# Side-chain edits in a minibinder against a YcgN family protein

The target was a bacterial cysteine cluster protein of the YcgN family, with the sequence: MSPPCGHNPRVKFWELPIESLTAQEWELLCDHCGRCCLKKLEDEDTGEIGWTRVICRYHERESGRCGCYAERTVKVPDCIDVRQMSLADARWMPATCAYRLRFEGNPLPQWHPLLTGSNTALQQAGIQVDKRALSEEYVHPLGYHEHVIRWVNS

Its binding site comprised a β-strand running into an acidic turn, flanked by loops and helical segments. The starting design was a 64-residue minibinder: QWVYYFPGMSYRVLRAFLEALYKKGYSRDEMFELLKKFVREKYNGAEINDDVAKDFVDRVLARQ

Here is the predicted structure of the unmutated complex.
């Protein structure tokens, strides 16, 4: 069934199959937590993903949004266009990411802004990127290993 | 040991690429340049950080 022609988001659209969402509904799923902008490491032996507090230089702290969103995959070589991602690729997404959860058929977390009407519960749950995150501009890539954190995971 | 992560392509893939170059007799400098070219081609003109690229090459050489 084709999605409705482009006006208002459907009631409880976040419960619909993710492949059926309109572009507007898709963009509304993002909780703007900033976790996907964190630099990631890989264990050279196991392949396990390690998350760091080092954050993309284009992440805007005040808005919680990307400063180069339309150009992000050109300007940031390790930025993923989530809409084009297969389920097998979801490992680079934070476990709390709405896109990941919906790809996997899971409901949105109870703190999600679409459910609560604001980002207050998201902030109180500690989901938003820590204020002590450091811009990648101040950390050499070979030094990222000194900034591994445990409060974000895949 | 932690290594820099490229989404969609694990370090193990890059390591295997570099190991093949080593077995074909490429020098350290050639491996470095070919790795940068490989990443550029894979990621639509993106550039791997030079120090990261050198680190990857040197990790492969140290294992030989």
């Amino acid at each position: 069934m084709s999605p409705p022609c482009g006006h208002n988001p459907r009631v409880k659209f976040w419960e619909l199959p993710i492949e059926s969402l309109t572009a507007q509904e898709w963009e509304l799923l993002c909780d703007h937590c900033g976790r996907c902008c964190l630099k990631k490491l890989e264990d050279e032996d196991t392949g396990e993903i390690g998350w760091t507090r080092v954050i993309c230089r284009y992440h805007e702290r005040e808005s919680g949004r990307c400063g180069c969103y339309a150009e992000r995959t050109v300007k940031v070589p390790d930025c993923i266009d989530v809409r084009q991602m297969s389920l097998a690729d979801a490992r680079w997404m934070p476990a709390t990411c709405a896109y990941r959860l919906r790809f996997e058929g899971n409901p949105l977390p109870q703190w999600h802004p679409l459910l609560t009407g604001s980002n207050t519960a998201l902030q109180q749950a500690g989901i938003q990127v820590d204020k002590r995150a450091l811009s990648e501009e101040y950390v050499h890539p070979l030094g990222y290993h000194e900034h591994v954190i445990r409060w974000v995971n895949s | 040991q932690w290594v820099y992560y490229f989404p969609g392509m694990s370090y193990r893939v890059l390591r295997a690429f570099l190991e093949a170059l080593y077995k074909k007799g490429y020098s350290r400098d050639e491996m470095f340049e070919l790795l940068k070219k490989f990443v550029r081609e894979k990621y639509n003109g993106a550039e791997i950080n030079d120090d990261v690229a050198k680190d990857f090459v040197d990790r492969v050489l140290a294992r030989q």

The binder's N-terminal segment paired with that strand, with Q1, V3 and Y5 forming backbone hydrogen bonds to target E44, E42 and K40, respectively. Binder P7 rested against target D78, I80 and W92, while the binder's third helix met target H140, P141 and L142.

All structures, and all judgments of whether an edit strengthened, weakened or preserved binding, were computed rather than measured. Each variant was made from the current lead, initially the starting design. Edited residues always belonged to the binder, and their contact partners to the target.

## 1. R15N+D51M+R59G

Binder R15 grazed target E44, R59 formed a salt bridge with it, and D51 hydrogen-bonded to target H140. Compared with the current lead, the variant showed a large loss of predicted affinity. It could not be placed reliably on the target. Losing both polar pairings may have contributed, as may putting a flexible glycine in a helix.

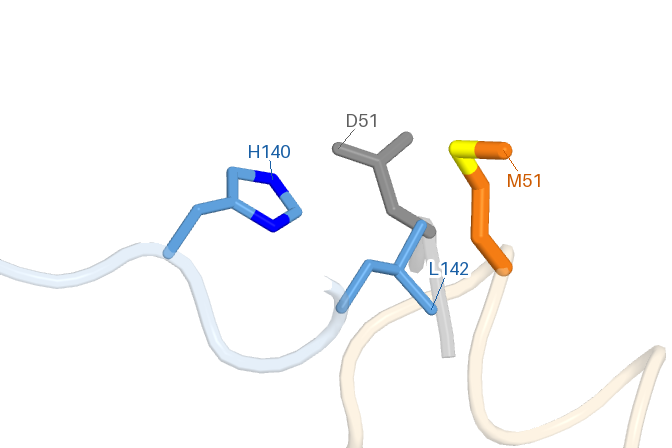
D51M near target H140 and L142, with the old side chain gray, the new one orange and target residues blue. Dashes in these pictures mark polar contacts in a single prediction; only those that persist from model to model count as bonds in the text.

## 2. F6Y+P7K+D51E

Binder F6 had no stable partner, P7 lay against target D78, I80 and W92, and D51 bonded to H140. Predicted binding went down. Y6 reached target P77 and K7 met P77 and D78, but position 7 lost I80 and W92, and E51 touched H140 without a hydrogen bond. Either loss could have outweighed the gains.

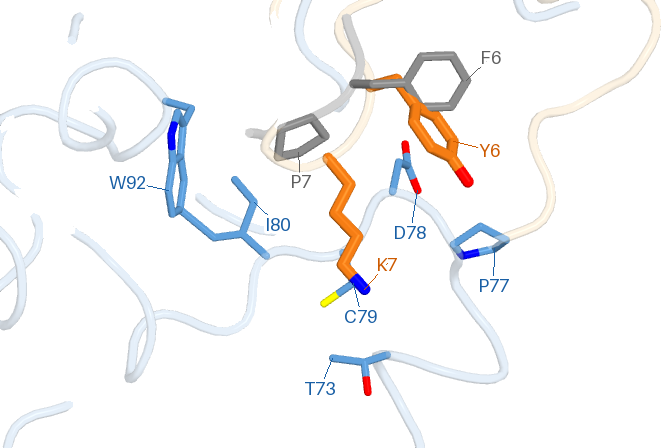
P7K and F6Y among target P77, D78, I80 and W92.

## 3. Y4K+Y43F+V52I

Binder Y4 hydrogen-bonded to target D78 and leaned on Y144, Y43 brushed P77, and V52 contacted P141. Benchmarked against the current lead, the variant ranked lower for computed binding. I52 retained P141, while F43 had no lasting contact. K4 formed a salt bridge with D78 but approached target K39, so repulsion may have offset the attraction.

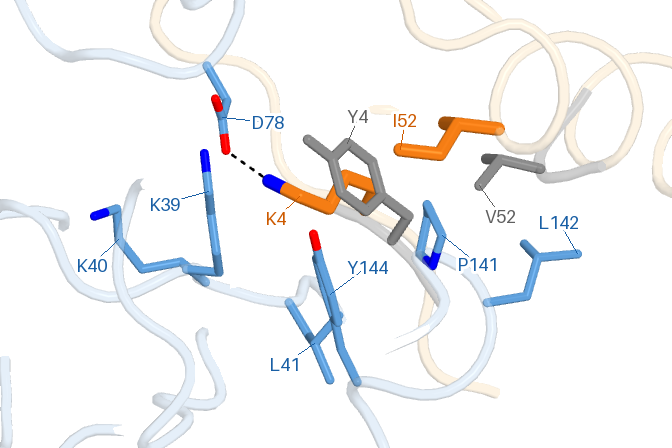
Y4K and V52I with target K39, D78, P141 and Y144.

## 4. V52M

Binder V52, in the third helix, rested on target P141. With V52M, predicted affinity stayed about where it was. Methionine kept P141 and also reached Y144. The position apparently had room for a longer hydrophobic chain, although ordering that chain may have cancelled any benefit.

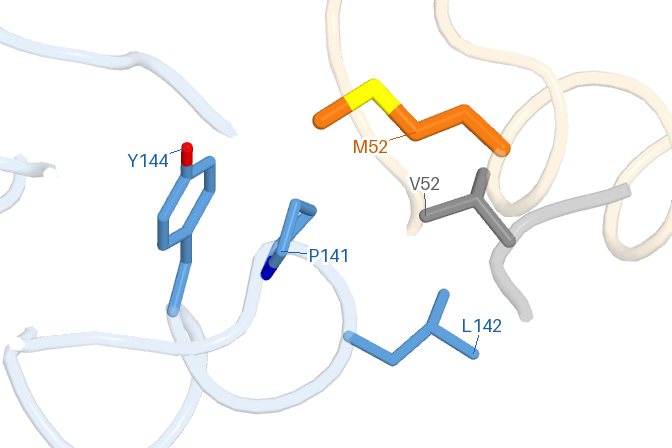
V52M beside target P141, L142 and Y144.

## 5. Y4K+R12E+D55M

Binder Y4 engaged target D78 and Y144, R12 skirted the acidic turn around E44 and D45, and D55 touched L142. The effect on modelled binding was a large reduction, and no dependable complex emerged. Plausibly, glutamate at position 12 was repelled by the turn, compounding the loss of the tyrosine.

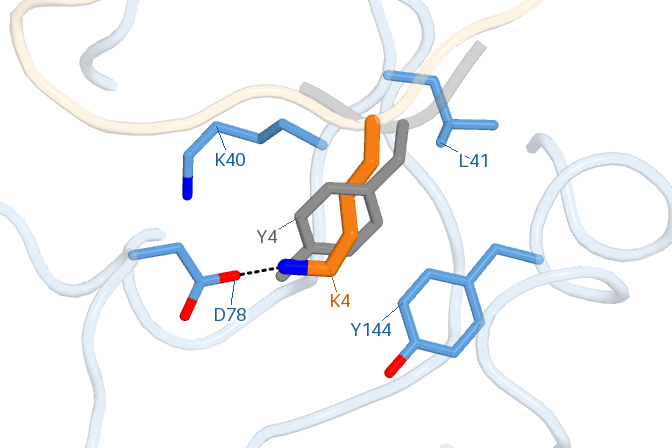
Y4K near target K40, L41, D78 and Y144.

## 6. W2H+V3K+Y5I

Binder W2 covered a patch including target L41, I49, H145 and V148. V3 paired with target E42, and Y5 paired with K40 while contacting L41, I49 and W92. The combination was predicted to be unfavorable. All three replacements made only glancing contacts, and their backbone pairing disappeared, suggesting that the original side chains helped hold the strands together.

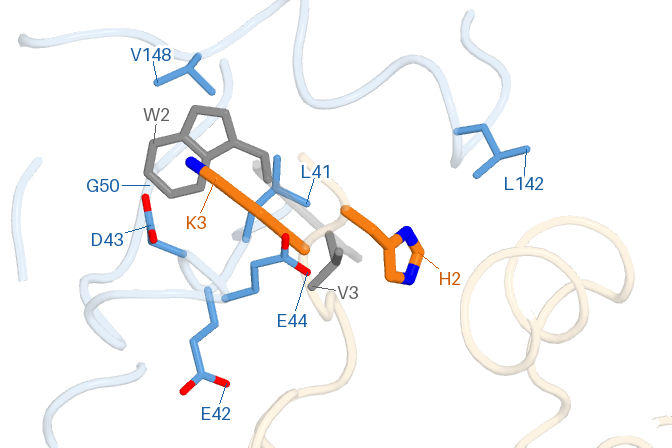
W2H and V3K along target L41, E42, D43 and E44.

## 7. Q1F+G8L+E47P

Among these loop residues, binder Q1 paired with target E44, G8 grazed W92, and E47 had no steady partner. Relative to the current lead, the variant gained predicted affinity, and all three edits were carried forward. F1 added a backbone-mediated hydrogen bond to E44, L8 settled against target I80, and P47 brushed P77. Hydrophobic burial or a stiffer loop may have helped, but no edit was isolated.

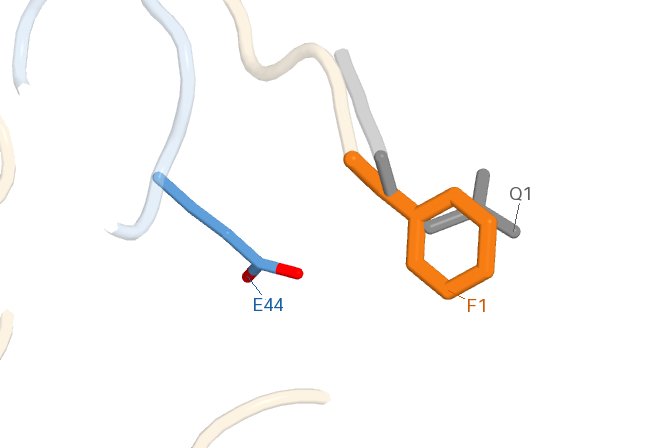
Q1F beside target E44.

## 8. P7N

In the new lead, binder P7 contacted target D78 and I80. Computed binding was down with P7N. Asparagine kept D78 but lost I80, and gains elsewhere, including a hydrogen bond from binder S10 to target E42, did not compensate. In this version of the loop, proline's nonpolar ring apparently fitted better.

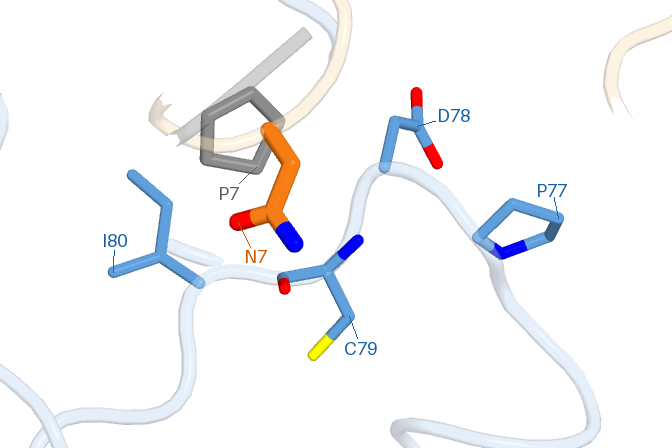
P7N with target P77, D78, C79 and I80.

## 9. P7N+L8G+D51E

Binder P7 touched target D78 and shared I80 with L8, while D51 bonded to H140 and touched L142. The variant ranked far below the current lead for predicted binding. N7 held only D78, G8 skimmed I80 and W92, and E51 kept the H140 bond but lost L142. Thinner packing in two regions was a possible cause.

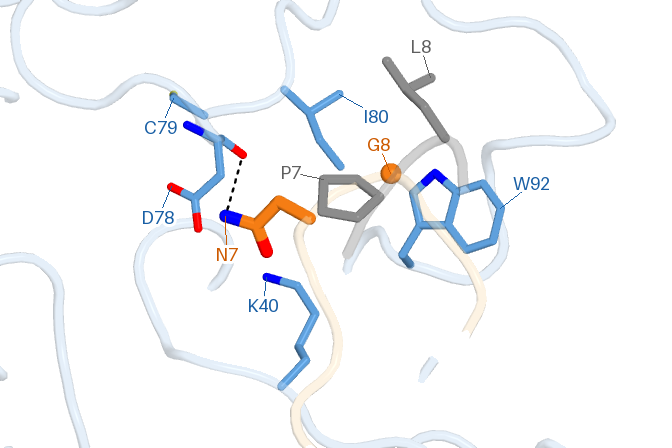
P7N and L8G near target K40, D78, I80 and W92.

## 10. F1R+P7N+D51E

Binder F1 bonded through its backbone to target E44, P7 contacted D78 and I80, and D51 engaged H140 and L142. With these edits, expected affinity fell. R1 preserved the backbone pairing but lost the additional E44 bond, and N7 kept both partners while bonding to the D78 backbone. E51 lost L142 and the H140 hydrogen bond, perhaps because glutamate was too long.

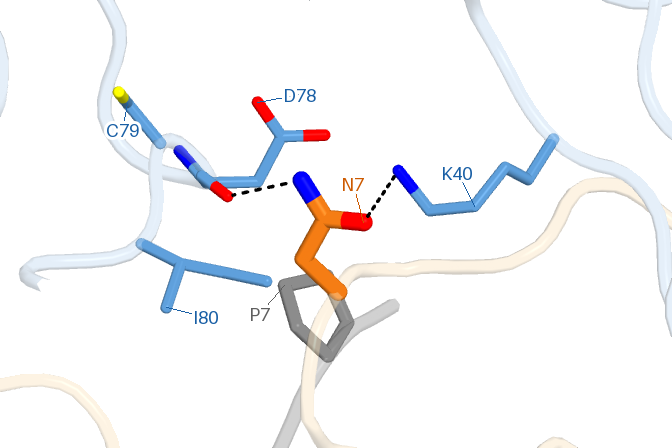
P7N among target K40, D78, C79 and I80.

## 11. Y4M

Binder Y4, on the paired strand, lay against target P141 and Y144 in the current lead. The edit reduced predicted binding. Methionine kept Y144 and touched D78 but lost P141, suggesting that a broad aromatic ring suited this surface better than a flexible chain.

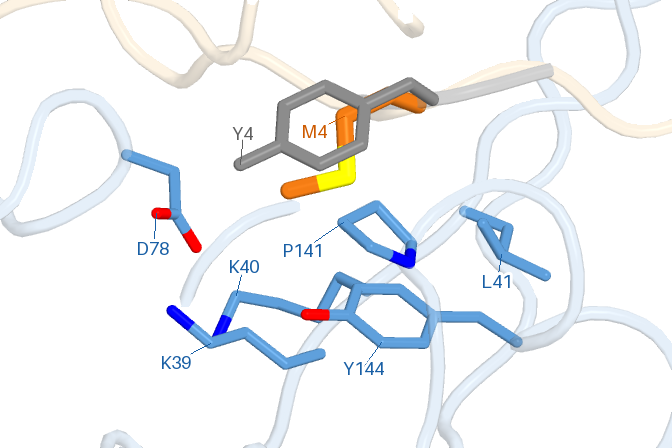
Y4M with target D78, P141 and Y144.

## 12. L8F

Binder L8 extended from its loop onto target I80. L8F had essentially no effect on computed binding and was not retained. Phenylalanine contacted target M85 instead, apparently trading one hydrophobic contact for another of similar value.

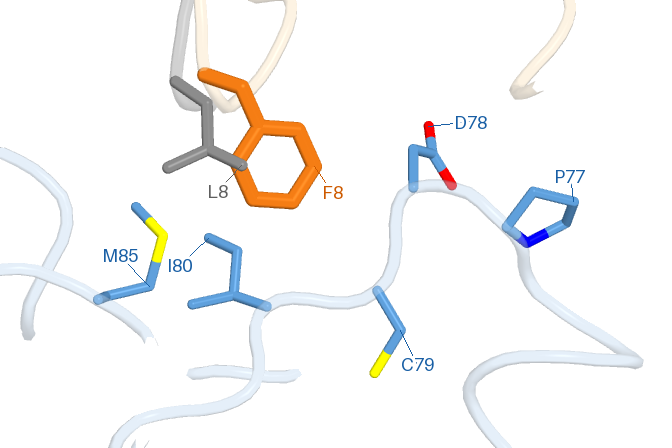
L8F near target I80 and M85.

## 13. N49K

Binder N49, in the loop before the third helix, only brushed target P141. Compared with the current lead, the variant lost predicted affinity. Lysine made fuller contact with P141 but came close to target R57, and repulsion between the positive charges probably outweighed the packing.

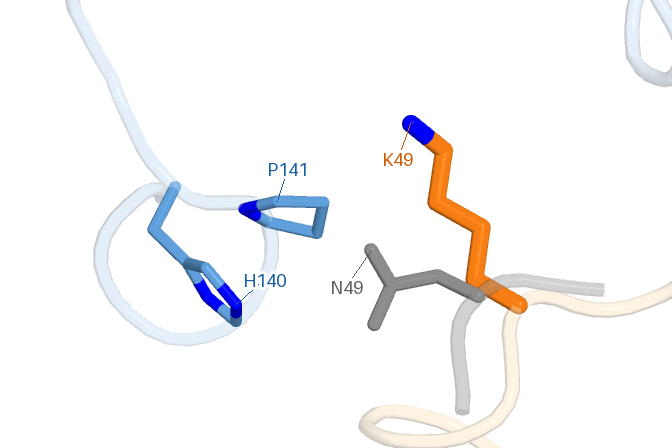
N49K beside target H140 and P141.

## 14. Y5H+Y11Q+P47V

Binder Y5 nestled among target K40, L41, E42, I49 and W92, Y11 engaged E42 and E44, and P47 grazed P77. Predicted binding was sharply down. The bound arrangement was too uncertain to assign contacts, although removing two tyrosines from the target strand offered a plausible explanation.

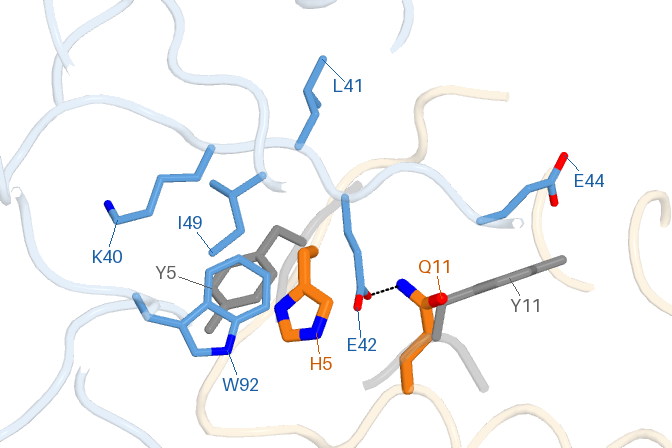
Y5H and Y11Q with target K40, L41, E42, E44, I49 and W92.

## 15. F56I

Binder F56, in the third helix, had no persistent contact with the target. The variant ranked higher for modelled binding and became the current lead. Isoleucine had no such contact either, so the interface contacts did not explain the gain. An effect on the binder's internal packing was possible.

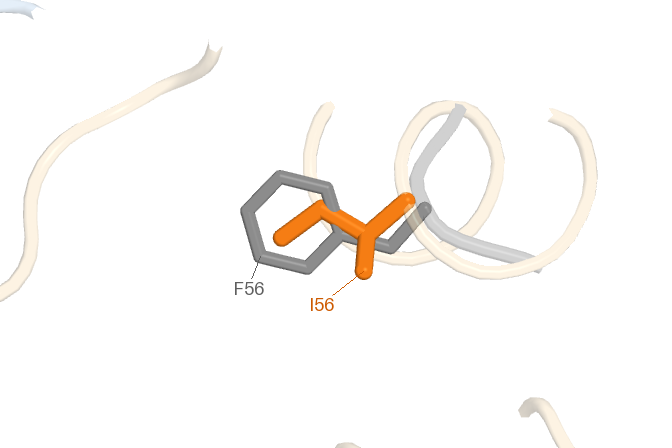
F56I, with no target residue close enough to be drawn.

## 16. F1R+P7N+L8G

In the lead carrying I56, binder F1 paired with target E44, P7 contacted D78, I80 and W92, and L8 touched I80 and D89. With these edits, predicted affinity rose, and the variant became the current lead.

R1 kept the pairing and lay against E44, a suitable neighbor for a positive charge. N7 retained proline's partners and added hydrogen bonds to target K40 and D78, while G8 made only light contacts. Binder F6 and Y43 also reached D78, although Y4 lost its bond there. Glycine may have let the loop accommodate asparagine, but the same pair had fared badly in variant 9. The gain therefore seemed to depend on context, which here included R1, D51 and I56.

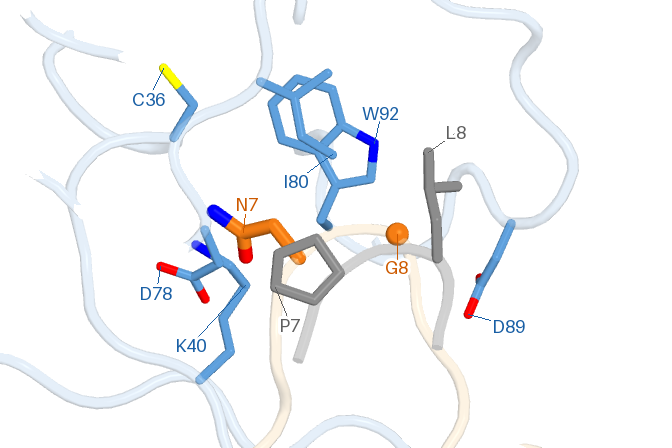
P7N and L8G among target K40, D78, I80, D89 and W92.

## 17. Y4D+Y11N+D51F

Binder Y4 rested on target Y144, Y11 engaged E42 and E44, and D51 bonded to H140. The predicted effect was a severe reduction in binding, with no trustworthy bound structure. The edits removed two aromatic rings and a hydrogen-bonding carboxylate, and may have placed a negative charge near target D78. Their separate costs were unresolved.

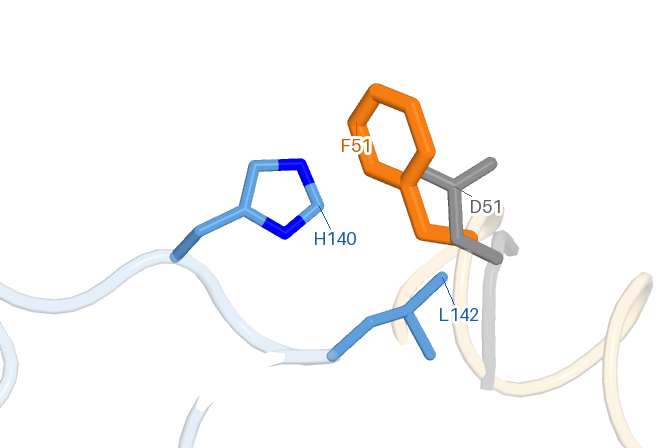
D51F near target H140 and L142.

## 18. Y5F+N44E+D55M

Binder Y5 paired with target K40 and hydrogen-bonded to D89, N44 grazed T73, and D55 touched L142. The combination was computed to be strongly unfavorable. F5 kept most of the packing but neither hydrogen bond, and binder N7 exchanged its K40 and D78 bonds for one to target C79. Binder E44 brushed target V74, and M55 retained L142. Loss of the tyrosine hydroxyl may have unsettled the loop, though Y5F was not tested alone.

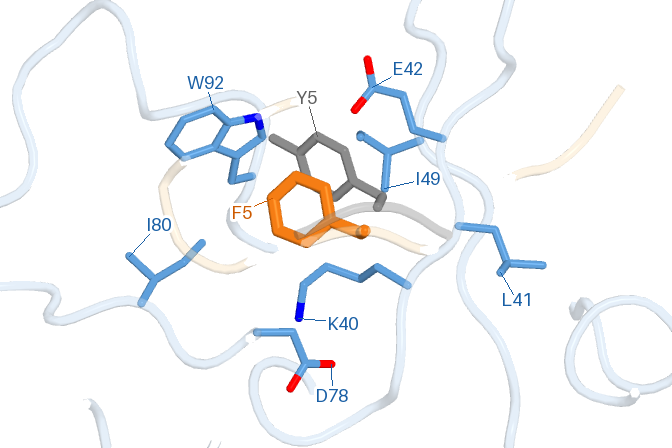
Y5F among target K40, L41, I49, I80 and W92.

## 19. R1N+Y43H+N49V

Binder R1 engaged target E44, Y43 covered P77, D78 and I80, and N49 skimmed P141. Against the current lead, the variant showed a large loss of predicted affinity. N1 kept E44 and added a bond to D43, V49 grazed H140, and H43 had no stable partner. Binder Y5 also lost its K40 pairing and L41 contact, suggesting that the disruption spread beyond the edited positions.

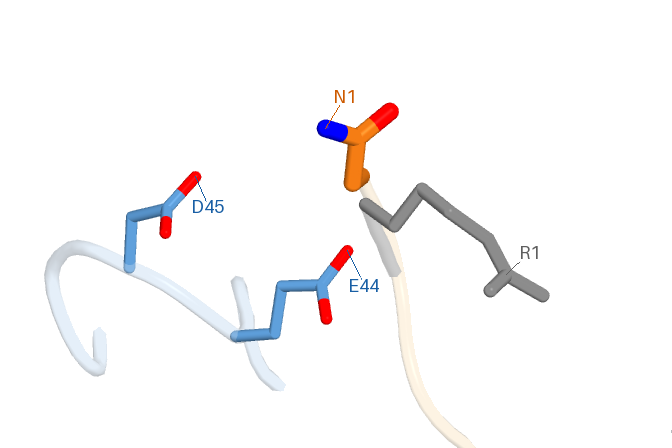
R1N beside target E44 and D45.

## The resulting design and the target's preferences

The best design was variant 16: RWVYYFNGMSYRVLRAFLEALYKKGYSRDEMFELLKKFVREKYNGAPINDDVAKDIVDRVLARQ

It differed from the start by Q1R+P7N+E47P+F56I, position 8 having returned to glycine. Its predicted binding was far better than that of the starting design, and its interface was modelled with confidence.

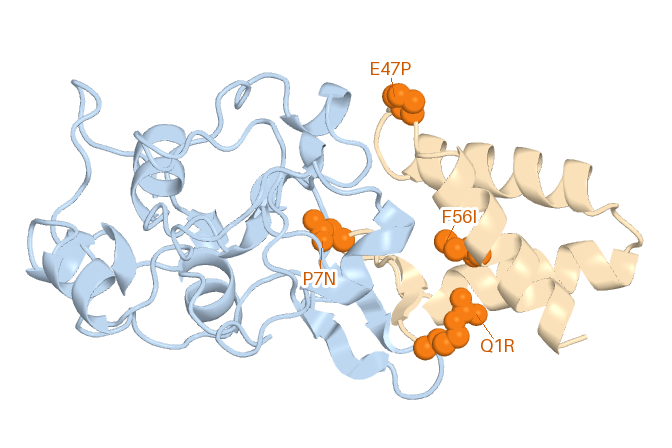
The final complex, with the target pale blue, the binder pale orange and side chains that differ from the start as orange spheres.

The predictions favored a binder that paired its backbone with target K40, E42 and E44 and surrounded that pairing with largely aromatic side chains. Binder W2 covered target L41 and I49, V3 lay along E42 and E44, Y4 met Y144, and Y5 combined packing against W92 with a hydrogen bond to D89. Binder Y11 and Y43 extended this coverage to target E44 and the P77–I80 loop, respectively. Every variant that replaced one of these residues scored lower, although only Y4 was edited alone.

Around this core, the predictions favored arginines facing the acidic turn, with binder R1 and R59 at target E44 and R63 at D45, and aspartate at position 51 against target H140. Position 52 accepted valine or methionine, and isoleucine was preferred to phenylalanine at 56. Position 7 did best in contact with target I80, as proline or, only alongside R1, G8, D51 and I56, as asparagine. The models argued against shrinking the interface aromatics, replacing D51, placing lysine near target K39 or R57, and directing negative charge at the acidic turn.